Swap by swap through a minibinder for ribosomal protein L30

The target was 50S ribosomal protein L30 from Candidatus Woesearchaeota.

Target sequence: MAEKKTTAAPASSGRIAIVLVRGMVGLTQEIKDTLQMLRLGHKNYCAVVADTPVNRGMIQKVKDYVTYGPISDATFTELVAKRGEEFKARLTDSKKKYSYKVLEVAGKKYKPYFRLNPPRKGFGRKGIKMAFKVGGGLGFRGDKMDDLIMRML

Starting binder: GISLDEAMFILDYMVNDGEYDDEEMKEILRILLDKKRWESEEDYKFFLKKVRFIAEYDPEFKKIFEEVTQ

Backbone model:
């Protein structure tokens, strides 16, 4: 087997936070599906994903509707502490369908998304239809993503 | 039966965070892709859409997906 190692790694490195900043009205099915895959069902929901080609692909498809960027371990810890919701999976008629490892994961994790407050001081002075780099609220925030998350807790 | 929330959680963990080798991933996918185990056909179809999206961007996952479905 390949060295899918992974682990491990410090669960910290490579986390991208993604926040839905625009409402769901008028979206194409492709955009709606991609937001659902990221678990971003409402404005101000936040998903935290690993920095992988799959997740980058999803982000690109919805880039006009979200803001995103890397977050630190400290920010992620605070996000989980204040907004984490326990994932309470039940494998109804199939208590033994999965390996032990899968069942343990399903029973011990938080939901992969967070319901956040609207940000103090907003998403950007020029509104949620313009990119962050020009003063708006959309798109890649770089090292400013930690600040946004903390203002939404 | 399998619910969409559980399947999506397991898939995301397996692909992004888990320490699963290829045989473990195949075992998990055989379970999750068995349409008869699902509570909702609509939820199964959406889950399959996400699985195919992942396979499009992740060649190693694509290989596993193809082995499980063949």

All structures and effects on binding here were computed predictions, not measurements.

1. The first mutant was F9Y+Y13E+I31T. In binder helix 1, F9 lay against target F87, V105, A106 and K109, and Y13 against target V105 and K109; I31 in helix 2 touched target Y98. Predicted binding was stronger, making this the incumbent. Y9 kept all its partners except A106, E13 kept V105, and T31 only grazed target V102. An acid may suit this lysine-rich part of the target, although no new salt bridge appeared and no swap was tested alone.

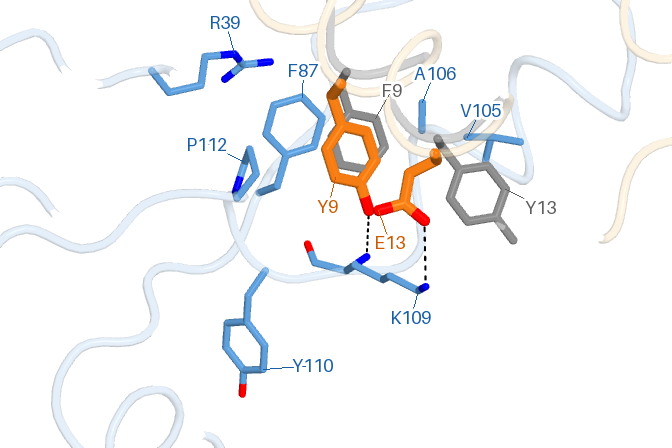
F9Y and Y13E near target F87, V105 and K109, with old side chains gray, new ones orange and target residues blue. The close-ups each come from a single predicted structure, whose polar contacts are dashed; only those that persist from model to model count as bonds in the text.

2. Next came N16D+K36R+I54V. N16 in helix 1 brushed target A50, T52 and N55, loop residue K36 had no lasting partner, and I54 in helix 3 met target V54. The modelled interface deteriorated, so the incumbent stayed. D16 rested on target A50 and hydrogen-bonded to target N55, R36 remained free, and the valine still reached target V54. These contacts did not explain the decline.

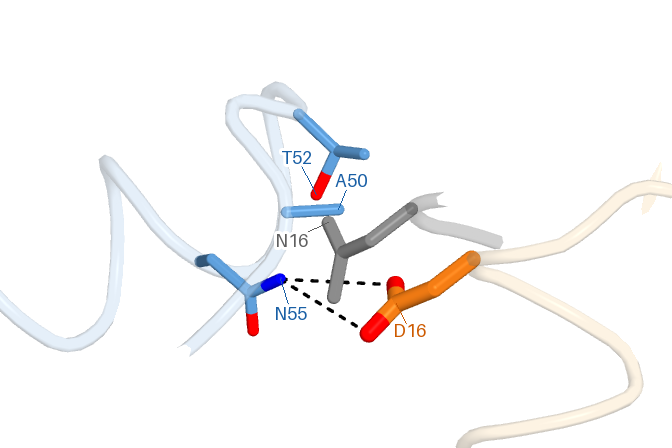
N16D beside target A50, T52 and N55.

3. D5E+D17E+I54V lengthened two helix 1 acids and shortened the residue facing target V54. D5 had a backbone hydrogen bond with target R39, while D17 made no regular contact. The set was predicted to be very harmful. The binder could no longer be placed reliably, which left no new contacts to interpret and no way to single out a swap.

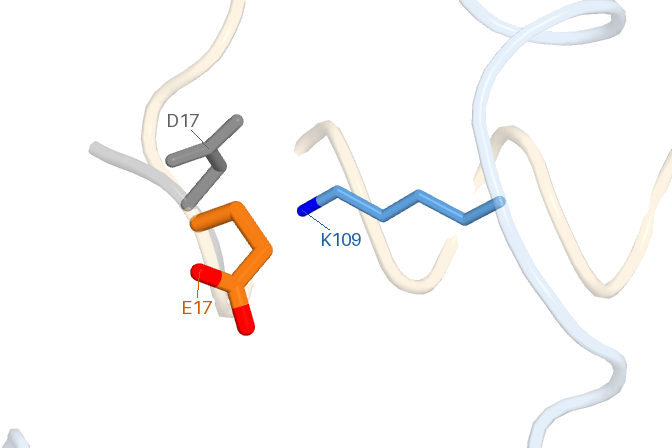
D17E near target K109, overlaid on the incumbent's pose.

4. In M8W+E13D+Y20L, the outgoing M8 of helix 1 sat against target M37 and R39, and both E13 and loop residue Y20 touched target V105. Predicted binding was much weaker. Yet W8 added target Q36, D13 kept V105 and L20 moved to target K101, while binder R37 and E39 gained contacts with target Y98 and R90, respectively. The rigid indole may have fitted less well than flexible methionine, but the contacts gave no clear cause.

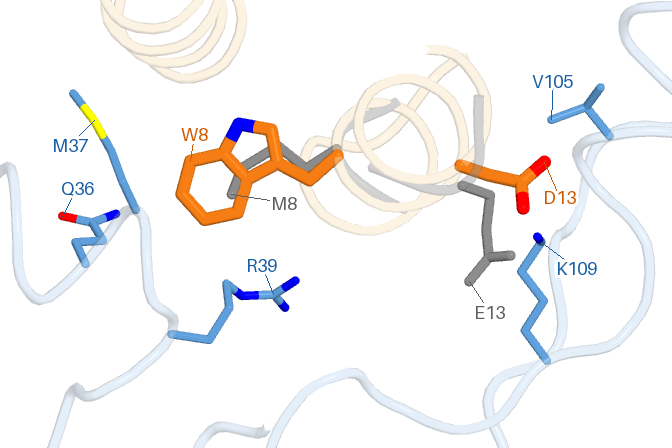
M8W and E13D with target Q36, M37, R39 and V105.

5. L4F+M8E+F46L changed neighbours on one patch. L4 in helix 1 skimmed target Q36, M8 met target M37 and R39, and F46 in helix 3 covered target D33, Q36 and M37. The modelled interface deteriorated sharply, with no trustworthy placement. Adding a charge and removing a ring plausibly spoiled the nonpolar cover over target M37.

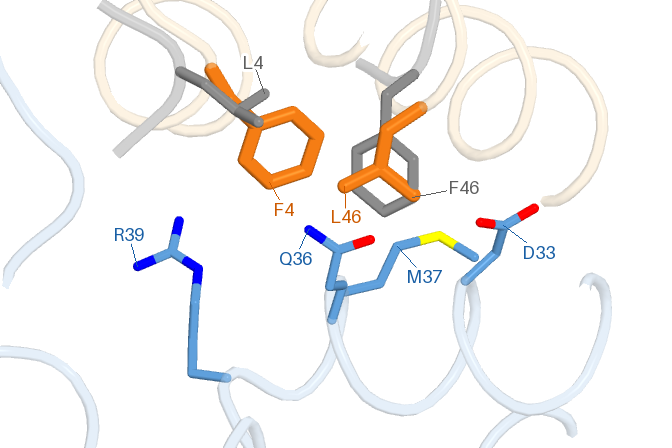
F46L and L4F around target D33, Q36, M37 and R39.

6. E13Y+F53W+I54M restored the original tyrosine opposite target V105 and altered helix 3, where F53 nestled among target M37, V54, G57, M58 and K61, and I54 touched target V54. Binding was predicted to be far weaker. Y13 and W53 hydrogen-bonded to the backbone of target Y110 and V54, respectively. However, W53 lost target M37, M54 scarcely reached target V54, and binder Y57 left target G57. The new hydrogen bonds apparently could not offset poorer packing.

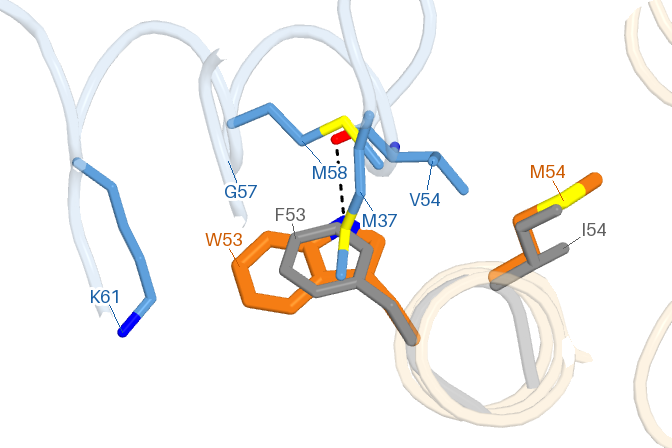
F53W and I54M among target M37, V54, G57, M58 and K61.

7. I2R+I28M+F46T replaced I2, a loop residue on target Y98; I28, in helix 2 on target V102; and F46, over target D33, Q36 and M37. The prediction was of severe harm, and no dependable bound arrangement emerged. Threonine probably covered too little of the ring's footprint, though losing either isoleucine could also have mattered.

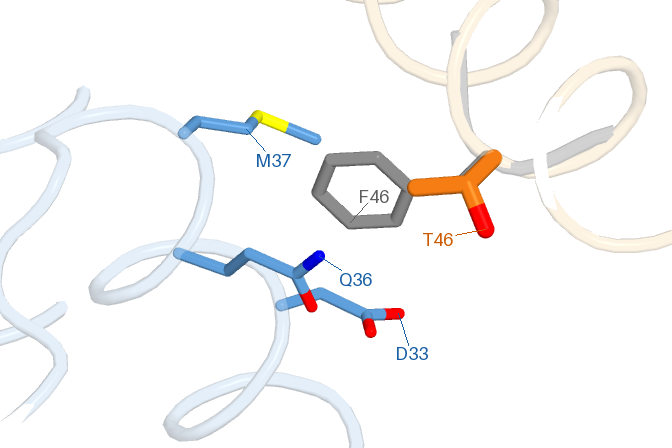
F46T by target D33, Q36 and M37, superimposed on the incumbent's pose.

8. With R37K+F46M+K49S, the same ring changed alongside two basic residues. Loop residue R37 had hydrogen-bonded to the backbone of target K97, and K49 in helix 3 had formed a salt bridge with target D33. Predicted binding fell steeply, and the binder's position became uncertain. Serine cannot supply that salt bridge, so losing it together with the nearby ring may have loosened helix 3.

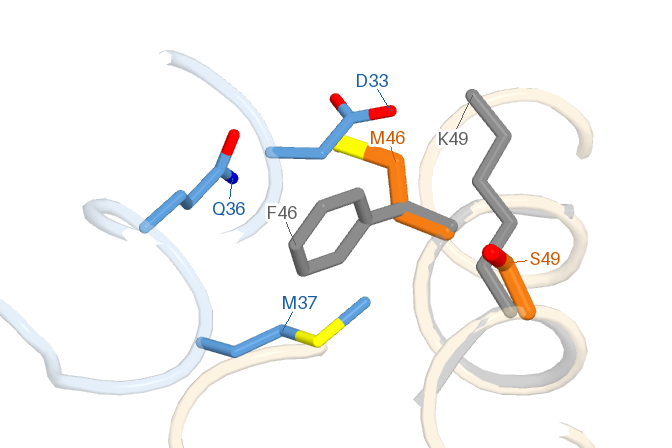
F46M and K49S set onto the incumbent's pose, with target D33, Q36 and M37.

9. D5V+N16E+E24N involved D5's backbone hydrogen bond with target R39, N16's glancing contacts around target N55, and the salt bridge from E24 in helix 2 to target K101. This mutant was predicted to bind more weakly. V5 touched target F87, E16 hydrogen-bonded to target N55, and N24 disengaged. Target R39 gained a backbone hydrogen bond with binder M8 and a salt bridge with binder D12, but lay close to the like charge of binder K50. Losing the K101 pairing may have outweighed the gains.

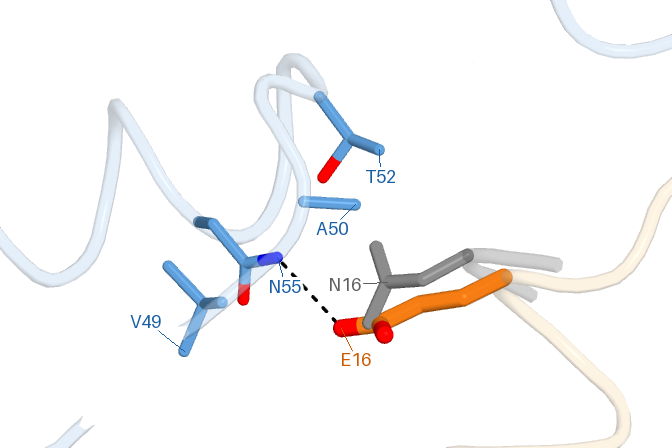
N16E next to target V49, A50, T52 and N55.

10. Before E27L+F53L+Y57F, E27 in helix 2 touched target S99, F53 filled the site between target M37 and K61, and Y57 in helix 3 lay on target P53, V54 and G57. The swaps were predicted to be harmful. The binder shifted: L27 lost contact, L53 retained only target M58, F57 lost target G57, and binder I54 came off target V54. Leucine was probably too small to replace the ring.

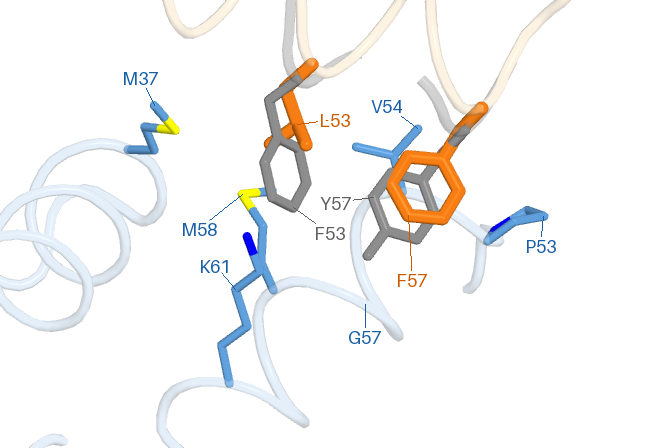
F53L and Y57F facing target M37, P53, V54, G57, M58 and K61.

11. M8T+I10F+K50V altered M8, on target M37 and R39; I10, in helix 1 on target V105; and K50, which reached from helix 3 to lie along target M37 and hydrogen-bond to its backbone. The modelled interface became far worse, with no credible docking. Two short, branched side chains may have left target M37 exposed, and the larger F10 may have added crowding.

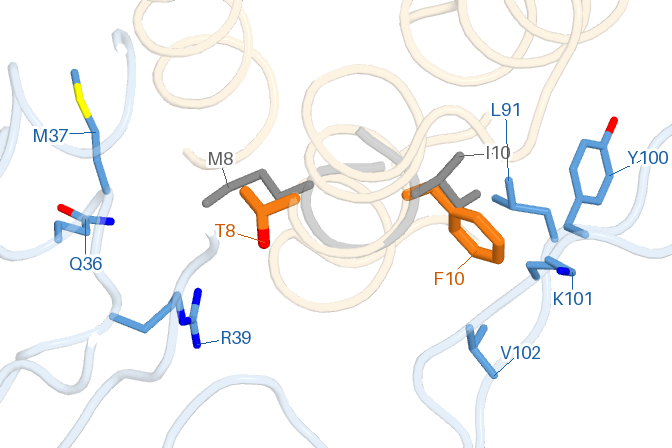
I10F and M8T with target M37, R39, L91 and V102.

12. D5E+M8Q+Y9K stayed within helix 1, where D5 bonded to target R39, M8 touched target M37 and R39, and Y9 met target F87, V105 and K109. Much weaker binding was predicted, and the complex had no reliable geometry. Likely costs were the lost nonpolar surface and a new positive charge near target R39 and K109.

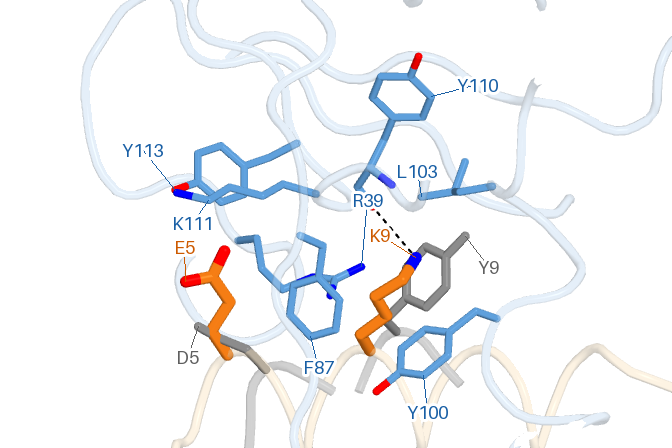
Y9K and D5E with target R39, F87, Y110 and K111.

13. D5E+N16D+E60R revisited D5, at target R39, and N16, loosely beside target A50, T52 and N55, and also changed E60 in helix 4, which had no steady partner. The modelled interface improved, and this mutant became the incumbent. E5 lay on target F87, D16 met target A50 and hydrogen-bonded to target N55, and R60 stayed free. As in mutant 9, target R39 bonded with binder M8 and D12 despite nearby binder K50. Making those gains while keeping binder E24 may have been the difference.

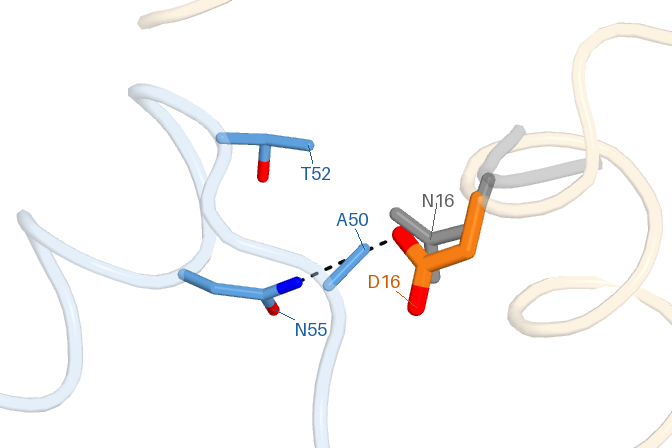
N16D with target A50, T52 and N55.

14. E24Y+E27T+F46G replaced the side chains that salt-bridged target K101, hydrogen-bonded to target S99 and covered target D33, Q36 and M37, in that order. Predicted binding was far weaker than the new incumbent's, and no convincing placement remained. Glycine offers no side chain for packing and tyrosine no charge, so two separate anchors probably went at once.

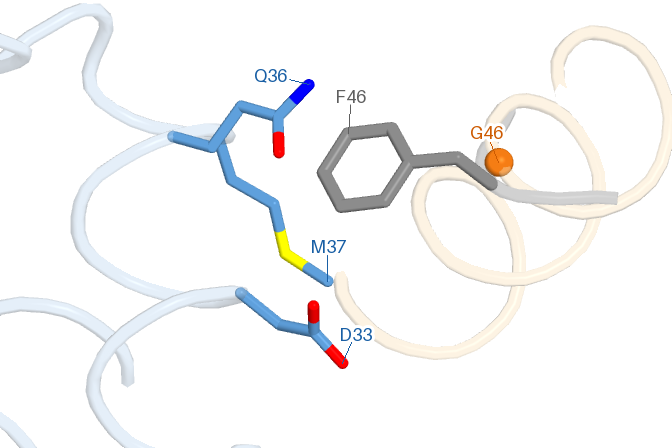
F46G at target D33, Q36 and M37, laid over the incumbent's pose.

15. L4F+K49R+D58L changed K49, paired with target D33, and two marginal contacts, L4 at target Q36 and loop residue D58 at target V54. A large deterioration of the modelled interface followed. F4 and L58 actually sat more firmly on those partners, and R49 kept the salt bridge. Binder M8 lost its backbone hydrogen bond with target R39, but the like-charge approach of binder K50 vanished too. The contacts hardly accounted for so large a drop.

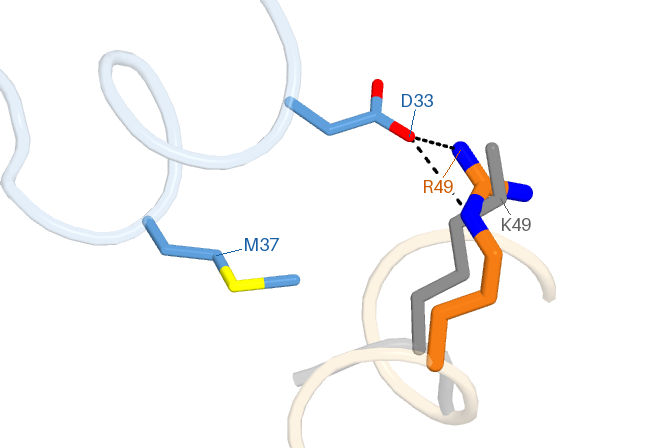
K49R beside target D33 and M37.

16. D21S+K36R+I54V changed two loop residues without stable target contacts and trimmed I54, which rested on target V54. The combination was predicted to be helpful and was carried forward. S21 and R36 remained unengaged, and binder V54 still met target V54, leaving the gain unexplained. Every swap from mutant 2 was now in the incumbent, so rejecting a combination had not ruled out its members.

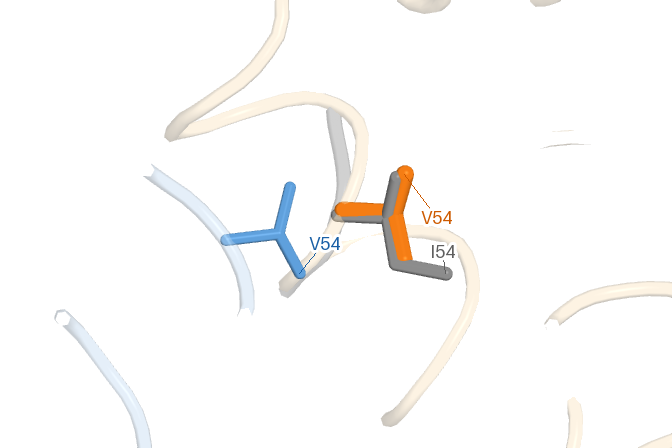
Binder I54V against target V54.

17. In Y9E+R37K+Y57N, the outgoing Y9 lay on target F87 and P112, R37 held target Y98 and the backbone of target K97, and Y57 covered target P53, V54 and G57. Predicted binding weakened greatly. E9 formed a salt bridge with target R39, but K37 let go and N57 kept only target V54. Binder E6 also lost its hydrogen bond to target L91, while binder E13 and Y20 left target V105 and K101, respectively. A new ion pair seemed a poor trade for so much packing.

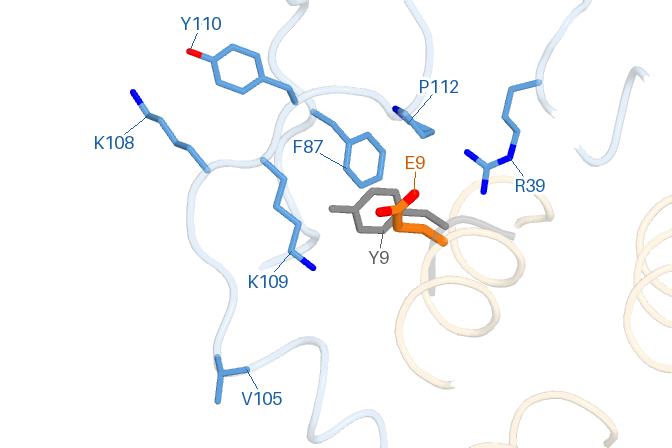
Y9E near target R39, F87, V105 and P112.

The best design was mutant 16, carrying D5E+F9Y+Y13E+N16D+D21S+I31T+K36R+I54V+E60R. Its interface was modelled with confidence, and its predicted binding was much stronger than the starting binder's.

Final binder: GISLEEAMYILDEMVDDGEYSDEEMKEILRTLLDKRRWESEEDYKFFLKKVRFVAEYDPRFKKIFEEVTQ

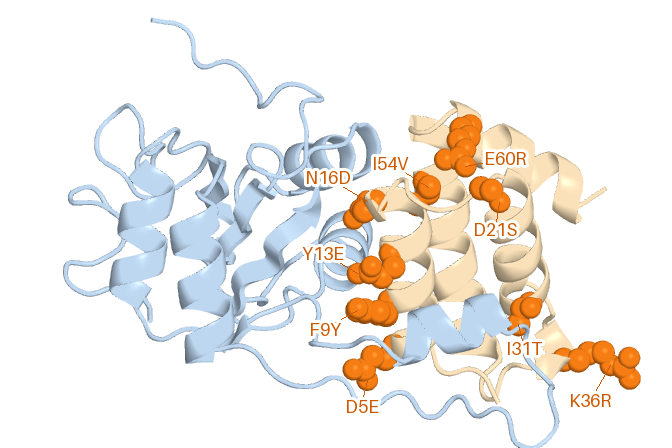
The final complex, with the target pale blue, the binder pale orange and side chains differing from the start as orange spheres.

Because swaps always came in groups, preferences at single positions are inferences. The predictions favored a fitted nonpolar cover over target M37, built from binder M8, F46, F53 and the long side chain of K50. Every mutant that changed one of these fared worse, and at position 53 that included both a larger and a smaller residue. Nearby, they favored a branched aliphatic residue at binder 54 and tyrosine at 57 around target V54. Elsewhere, the preferred packing put an aromatic ring at binder 9 on target F87, and binder I2, I10 and I28 on target Y98, V105 and V102.

Around that packing, the favored polar contacts joined binder D12, E24 and E39 to target R39, K101 and R90, binder K49 to target D33, and binder D16 and E27 to target N55 and S99, with binder E6 and R37 holding the target backbone. The predictions argued against shrinking the central rings, making binder 8 polar or bulky, charging binder 9, or giving up established salt bridges. Extra contacts alone were an unreliable sign of stronger predicted binding.